# Mutating a minibinder against ribonuclease P protein

The target is the protein component of ribonuclease P from Micromonosporaceae, part of the enzyme that trims the 5′ ends of precursor tRNAs.

Target sequence: MLAAGQRLRRREDFAATIRNGRRAGRGALVVHYMQSVEARTEPAPRAGFVVSKAVGNAVVRNVVKRRLRHLVRPRLADLPAGSVLVVRALPDAASQRYDILESDLDQALAAVQRPRNRGGRR

The starting design is an 80-residue helical minibinder: QPLTEEDLNEEEGQVYDLAIFAHQQGDPEIVYRQVGGKVSAESLRKIARVAANELKAPPEEKAFYLEILAELIAEAEAAQ

Predicted starting complex, target first:
């Protein structure tokens, strides 16, 4: 589970990360990533999760969220100070093997950390 | 030949994901505040097609997305 200081809490922080961060989809996951302007005051990396009703009922969604928190927790330590991460589960995440979700996460994280080029968002 | 999330560019995907988050929060204003006036009607229509076509969400969740996108499209066209 994520510690309280590792959890993204405010709706505005989710919204800003989703709208203005880097986005990469791999397999059953989409990752949004940005460096917070508040890095000096909140240096620890933070993560939030989006699991819509398209993924399943409340029981299924809670299982998916728990698995994603477990996968993300050790990886947060490797992100630069001020990092903010939002992970969205696609419907396929509900039936996906854990090791495949792990691979999807690692590929998506690598993609959002690459230097931006001209093909990115303007 | 239905469109999927993979057909969305980065900005279109951001708006799509923001609508999903707004539904989760029960607050469509999240989308309006972050998107207003900055995304073309063409892109918004593409997002709406993906939302209608790909999501296996309940009808009321789809309606939430499509209503937000319709309002944004109307706003974008009125600003021309």
């Amino acid at each position: 589970m994520l510690a309280a200081g590792q959890r993204l809490r405010r709706r505005e922080d989710f919204a800003a990360t989703i709208r203005n961060g880097r986005r990469a989809g791999r397999g059953a996951l989409v990752v949004h990533y940005m460096q917070s302007v508040e890095a000096r005051t909140e240096p620890a990396p933070r993560a939030g999760f989006v699991v819509s009703k398209a993924v399943g009922n409340a029981v299924v969604r809670n299982v998916v969220k728990r698995r994603l928190r477990h996968l993300v927790r050790p990886r947060l330590a490797d992100l630069p100070a001020g990092s903010v991460l939002v992970v969205r589960a696609l419907p396929d995440a509900a039936s996906q093997r854990y090791d495949i979700l792990e691979s999807d996460l690692d590929q998506a994280l690598a993609a959002v950390q690459r230097p931006r080029n001209r093909g990115g968002r303007r | 030949q239905p469109l999927t999330e993979e057909d969305l560019n980065e900005e279109e995907g951001q708006v799509y994901d923001l609508a999903i988050f707004a539904h989760q929060q029960g607050d469509p204003e999240i989308v309006y505040r972050q998107v207003g006036g900055k995304v073309s009607a063409e892109s918004l229509r593409k997002i709406a097609r993906v939302a209608a076509n790909e999501l296996k969400a309940p009808p009321e969740e789809k309606a939430f997305y499509l209503e937000i996108l319709a309002e944004l499209i109307a706003e974008a066209e009125a600003a021309q």

The target's site is rich in arginine. A helix presents R11, F14, A15, I18 and R19, and neighboring strands add R23, H32, V50 and R88. The binder lays its first helix across this surface.

Every structure and effect described here comes from computational prediction, with nothing measured. A script picks the mutations, and each mutant is built on and compared with the best design so far, the current lead.

## R33N

The binder's R33, in helix 2, has no stable contact with the target. Is R33N affinity-enhancing, affinity-reducing or neutral?

Affinity-enhancing, by prediction, and it becomes the current lead. N33 makes no stable contact either, but binder Q24 gains a hydrogen bond to the backbone of target V51. Shedding a positive charge may make the binder a better match for this basic surface.

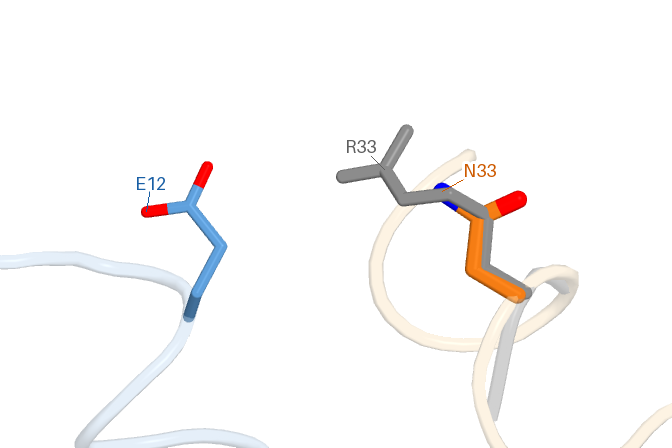
R33N near target E12, with the old side chain in gray, the new one in orange and target residues in blue. These views use one predicted model apiece and draw its polar contacts as dashes; the text follows the consensus of the predictions, so the two can differ.

## L18P+Y65F

In helix 1, binder L18 rests against target A15 and I18, while Y65 in helix 4 only grazes target S52. Is L18P+Y65F likely to hurt the interaction?

Yes, the predicted damage is severe, and the mutant is dropped. It has no reliable placement on the target. Proline probably disrupts the main binding helix, though its effect can't be separated from that of Y65F.

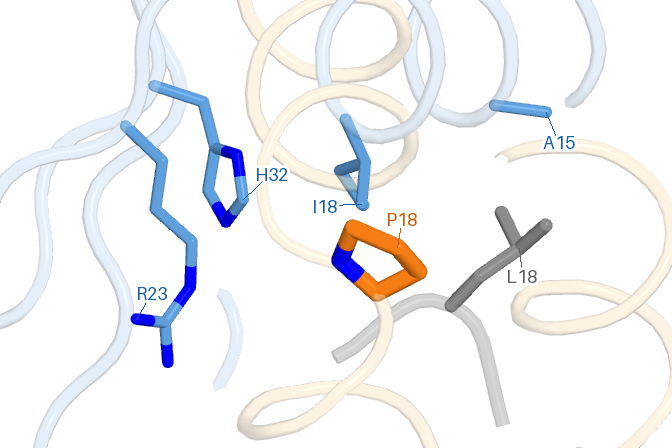
L18P overlaid on the earlier design's pose, with target A15, I18, R23 and H32.

## D17T

Binder D17, in helix 1, forms salt bridges with target R23 and R88 and a hydrogen bond with target H32. Would the binder hold on more firmly with D17T?

No, it is expected to hold less firmly, so D17 stays. T17 hydrogen-bonds to target H32 and R88 and touches I18, but both salt bridges disappear, as does binder G13's backbone hydrogen bond to target R23. Extra packing elsewhere apparently can't replace a negative charge between two arginines.

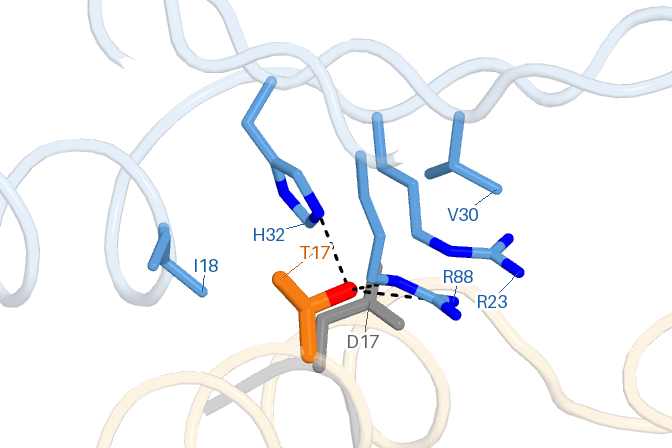
D17T with target I18, R23, V30, H32 and R88.

## E11L+E54P

The binder's E11, in helix 1, pairs with the charge of target R19, and its loop residue E54 brushes target A54 and P91. Does binding get worse or better with E11L+E54P?

Much worse, the prediction says, with no trustworthy bound structure, and the lead stands. Losing the salt bridge, stiffening the loop or both could be responsible.

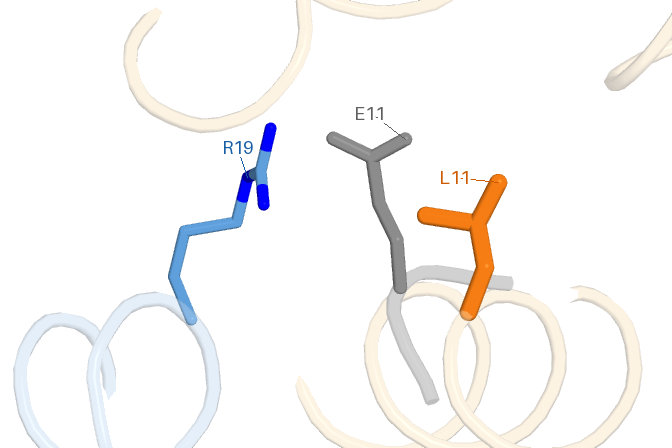
E11L overlaid on the earlier design's pose, with target R19.

## Q25E

Binder Q25, in helix 1, lies against target R11. Is binding diminished by Q25E?

Yes, modelled binding is diminished, and Q25 stays. Glutamate looks like a natural partner for arginine, but here E25 only rests against R11, without a salt bridge. Binder E11 even adds packing against target R19, so the contacts don't explain the decline.

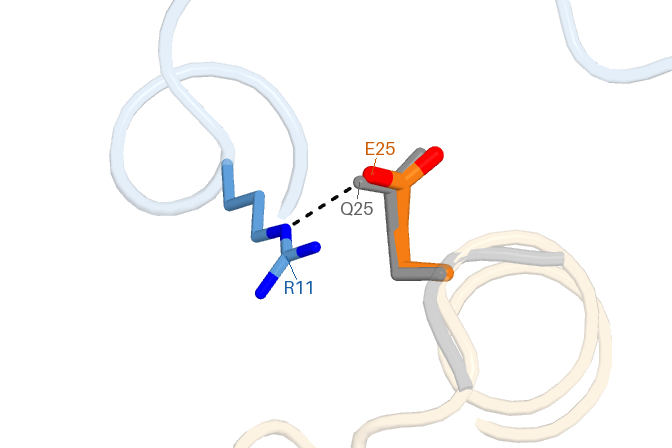
Q25E beside target R11.

## Q25E+P58H

The same mutation beside target R11 now comes with one at binder P58, a loop residue leaning on target K53. Does Q25E+P58H enhance affinity, reduce it or leave it alone?

Predicted affinity is about the same, and the lead is unchanged. E25 does form a salt bridge with R11 this time. Meanwhile, H58 meets target A54, and binder K56 loses its packing with target P91 and its salt bridge with target D92. The gains and losses may cancel.

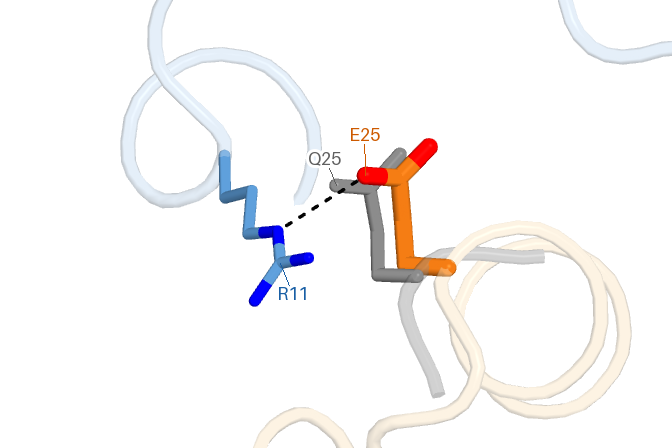
Q25E, from Q25E+P58H, beside target R11.

## D7E+Q34L

Binder D7 sits in a loop with no lasting target contact. Q34, in the binder's helix 2, touches target A15 and R19 and hydrogen-bonds to R19 through its own backbone. Is D7E+Q34L likely to hurt the interaction?

No, it is predicted to help, and both mutations join R33N in the current lead. L34 keeps the old contacts, and E7 still has no steady partner. Binder E10 gains a salt bridge with target R116, and binder L18 now reaches target R19. Leucine may suit the alanine and the arginine's hydrocarbon stem, but neither mutation is tested alone.

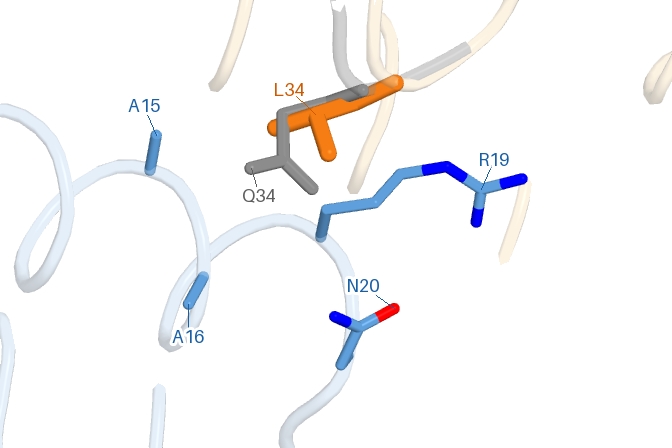
Q34L with target A15, A16, R19 and N20.

## Q25E+N33R

In the current lead, Q25 only skims target R11, and N33 has no stable target contact. Would Q25E+N33R, which restores the original arginine, give a firmer hold?

No, the computed hold is less firm, and the pair is discarded. E25 forms a salt bridge with R11, but binder E5 loses contact with target L90, and binder K56 with target A54. The result fits the earlier benefit of removing R33, although Q25E may share the blame.

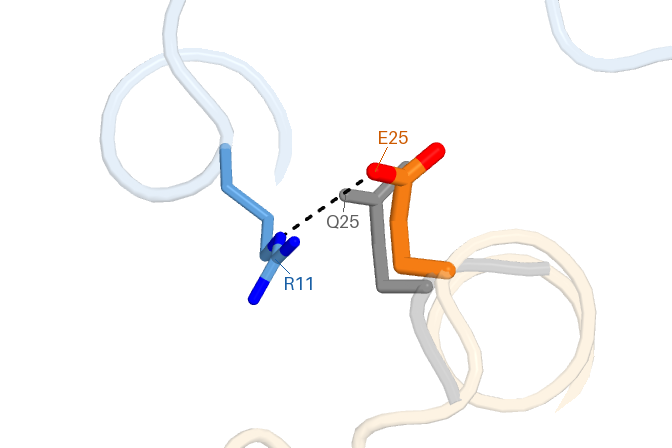
Q25E, from Q25E+N33R, beside target R11.

## Q25E+K62R

Binder K62, in helix 4, has no consistent contact with the target, while binder Q25 lies just within reach of target R11. Is binding better or worse with Q25E+K62R?

Most likely neither, going by the prediction, so the lead stays. E25 again bridges to R11, and binder D27 adds packing against it. Since D27 already offers that arginine a negative charge, a second acid may add little.

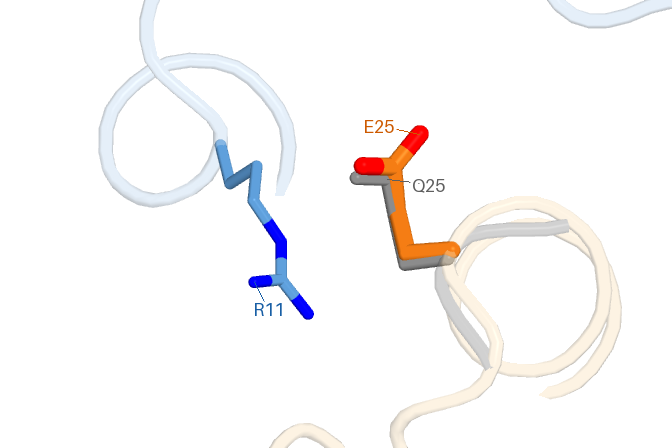
Q25E, from Q25E+K62R, beside target R11.

## Q24R+L34P

Binder Q24, in helix 1, hydrogen-bonds to the backbone of target V51. Binder L34 sits against target A15 and R19, with a backbone hydrogen bond to the latter. Does Q24R+L34P diminish binding?

Yes, predicted binding falls sharply, and neither mutation is kept. No convincing complex emerges. Proline could distort helix 2, and arginine brings bulk and positive charge toward a basic site, so either could be the cause.

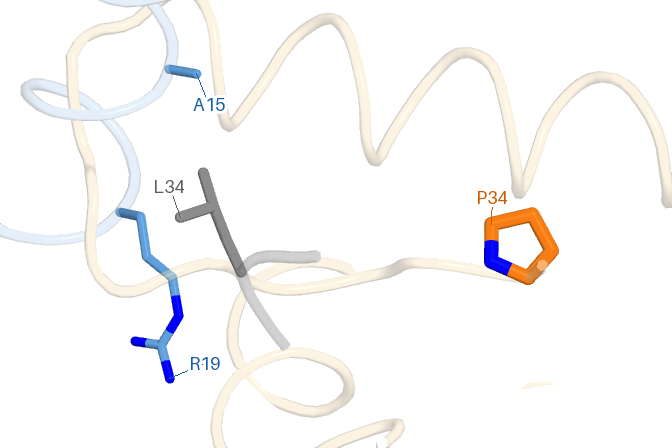
L34P overlaid on the earlier design's pose, with target A15 and R19.

## P58H

The binder's loop residue P58 rests on target K53. On its own, is P58H affinity-enhancing, affinity-reducing or neutral?

Affinity-reducing, as modelled, so proline stays. H58 contacts target A54 instead, binder K56 comes away from target A54 and P91, and binder E5 leaves target L90. Proline may hold the loop in a shape that positions K56. The cost seems to depend on context, since Q25E+P58H is neutral on an earlier lead.

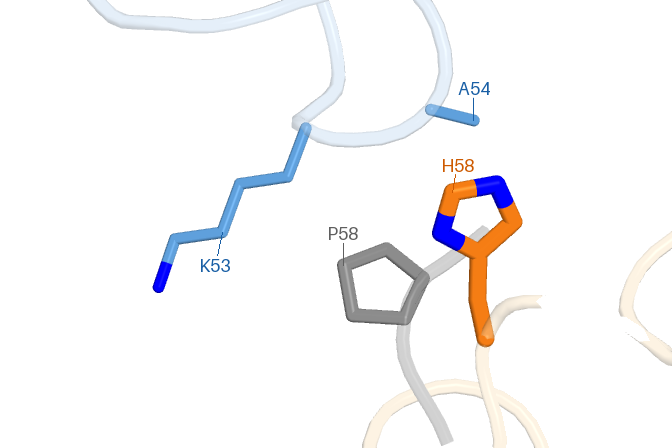
P58H with target K53 and A54.

## D17W+P58Q

Binder D17 links target R23, H32 and R88, and binder P58 touches target K53. Is D17W+P58Q likely to harm the interaction?

Yes, it is expected to do great harm, and the lead is retained. The mutant can't be placed with confidence. Tryptophan removes the charge that D17T suggests is valuable and probably crowds the site, though the loop mutation may contribute too.

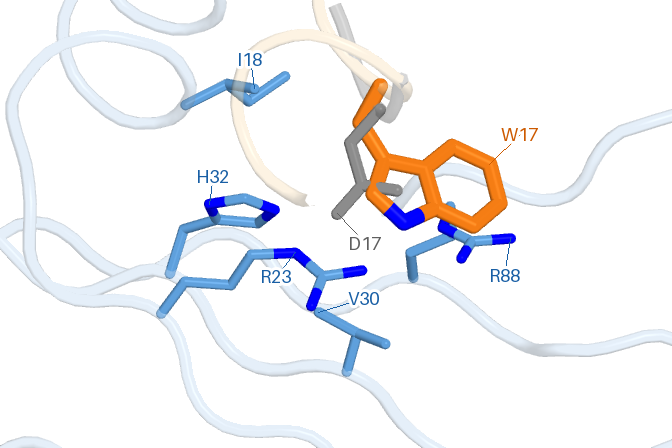
D17W overlaid on the earlier design's pose, with target I18, R23, V30, H32 and R88.

## K62R+E67N

K62 and E67 both lie in the binder's helix 4, and neither steadily touches the target. Would the binder hold on more firmly with K62R+E67N?

Yes, more firmly in the prediction, and this becomes the current lead. Neither new residue gains a stable contact, so the interface offers no explanation. An indirect effect on the binder's fold is possible, but neither mutation can be credited individually.

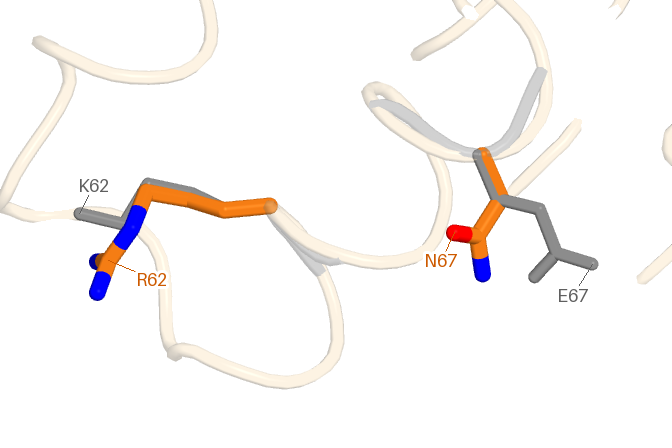
K62R+E67N, with no target residue close enough to draw.

## Q14W+V39Y

Binder Q14, in helix 1, nestles among target I18, R19 and R23, hydrogen-bonding to R19 and the backbone of target G21. The binder's loop residue V39 just reaches R19. Does binding get worse or better with Q14W+V39Y?

Far worse, as computed, and the pair is dropped. The bound arrangement is uncertain. Tryptophan probably can't reproduce glutamine's hydrogen bonds in that space, although the added bulk of Y39 may also matter.

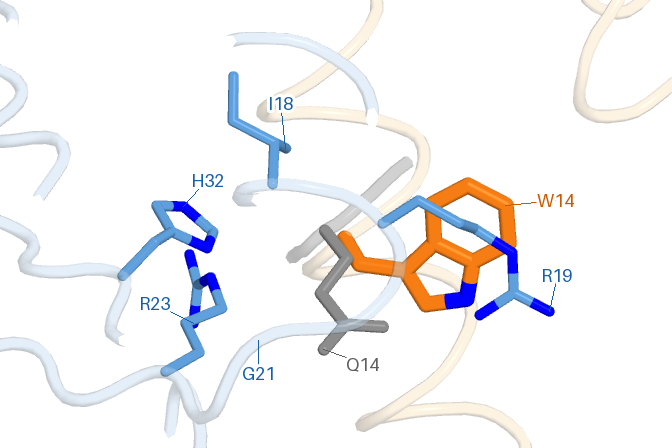
Q14W with target I18, R19, G21, R23 and H32.

## Q14E+A57V

Here binder Q14, with its hydrogen bonds to target R19 and G21, changes to a residue of similar size. The binder's loop residue A57 lightly touches target A54. Is binding diminished in Q14E+A57V?

Yes, predicted binding is greatly diminished, with no dependable placement, and the lead stands. Glutamate's charge might seem ideal among arginines, but its side chain can't donate a hydrogen bond to a backbone carbonyl. Both Q14 mutants are consistent with a need for the amide, though each carries a second mutation.

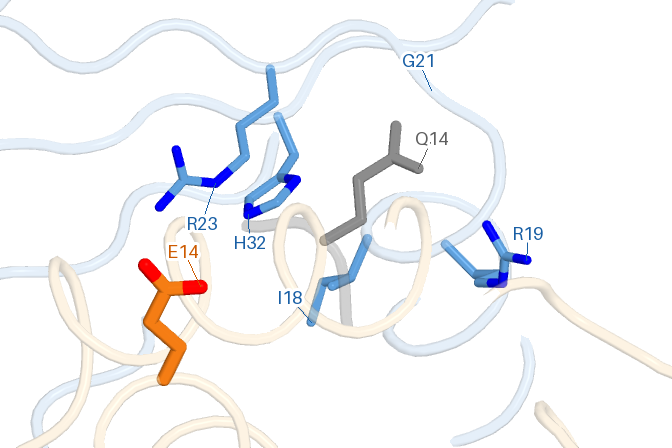
Q14E overlaid on the earlier design's pose, with target I18, R19, G21, R23 and H32.

## G13R+I20R

In helix 1, binder G13 makes a backbone hydrogen bond to target R23, and binder I20 leans on target R88. Does G13R+I20R raise affinity, lower it or leave it unchanged?

It lowers predicted affinity drastically and is set aside. No clear binding mode remains. Two long, positive side chains facing target arginines probably bring both crowding and repulsion.

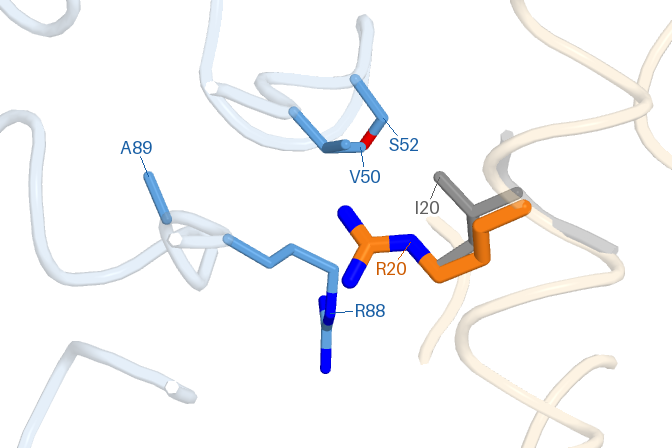
I20R overlaid on the earlier design's pose, with target V50, S52, R88 and A89.

## L34E+P58D

Binder L34 lies against target A15 and R19, and binder P58 against target K53. Is L34E+P58D likely to hurt the interaction?

Yes, badly, according to the prediction, and neither is carried forward. Both acids keep the old contacts, but neither forms a salt bridge. Binder Q14's hydrogen bond to target R19 shifts to that residue's backbone, binder L18 loses touch with R19, and binder K56 leaves target A54. These positions may favor nonpolar packing despite their positive neighbors.

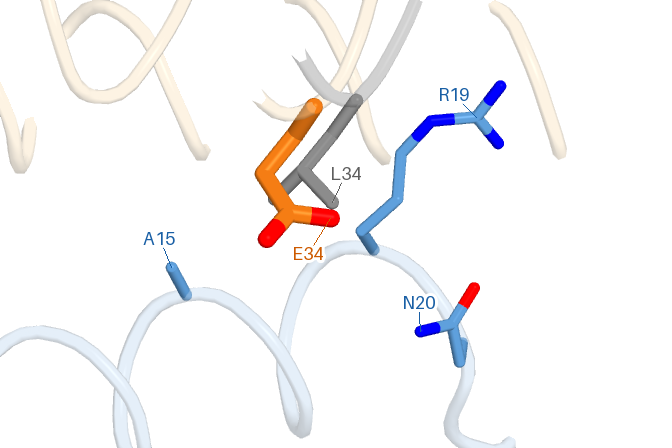
L34E with target A15, R19 and N20.

## F21V+E61L

Binder F21, in helix 1, fits against target R11, F14 and I18. E61, in the binder's helix 4, skims target S52, K53 and A54. Would F21V+E61L grip the target more firmly?

No, the modelled grip is far weaker, and the lead is unchanged. V21 touches target I18 and V50 but misses R11 and F14, while L61 remains peripheral. Binder Q25 gains packing with target R11, but binder L18 loses target R19 and binder K56 loses target A54. The missing aromatic ring is a plausible cause, though F21V isn't tested alone.

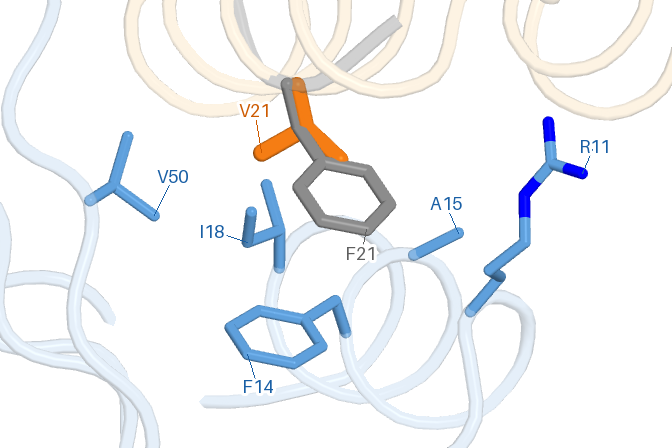
F21V with target R11, F14, A15, I18 and V50.

## The final design

The best design carries D7E+R33N+Q34L+K62R+E67N. It is predicted to bind far better than the start, with a confidently modelled interface. Of its mutated residues, only L34 steadily touches the target.

Final sequence: QPLTEEELNEEEGQVYDLAIFAHQQGDPEIVYNLVGGKVSAESLRKIARVAANELKAPPEERAFYLNILAELIAEAEAAQ

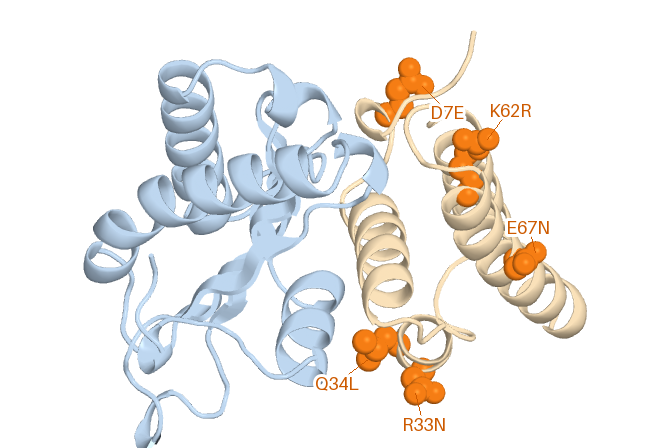
The final complex, with the target in pale blue, the binder in pale orange and side chains that differ from the start as orange spheres.

## What this target wants

The predictions favor a binder whose first helix carries the interface, with acids placed to meet the target's arginines. Binder D17, between target R23 and R88, has the most direct support. The binder's E5 pairs with those same arginines, and its E10, E11 and D27 pair with target R116, R19 and R11, respectively.

Along that helix, the favored binder has a tiny residue at 13, amides at 14 and 24 that bond to the target's backbone, aliphatic side chains at 18 and 20, and an aromatic ring at 21. Beyond it, leucine at 34 covers target A15 and R19, while proline at 58 appears to position binder K56 near target P91 and D92. Most of these preferences are inferred from paired mutations. Positions without direct contacts also deserve attention, as R33N and K62R+E67N show.

The predictions disfavor prolines in the contacting helices, tryptophan at the polar positions 14 and 17, and new arginines facing the site. They also give no reward for simply adding acids near positive residues: no mutant with a new acid at binder position 14, 25, 34 or 58 improves predicted binding.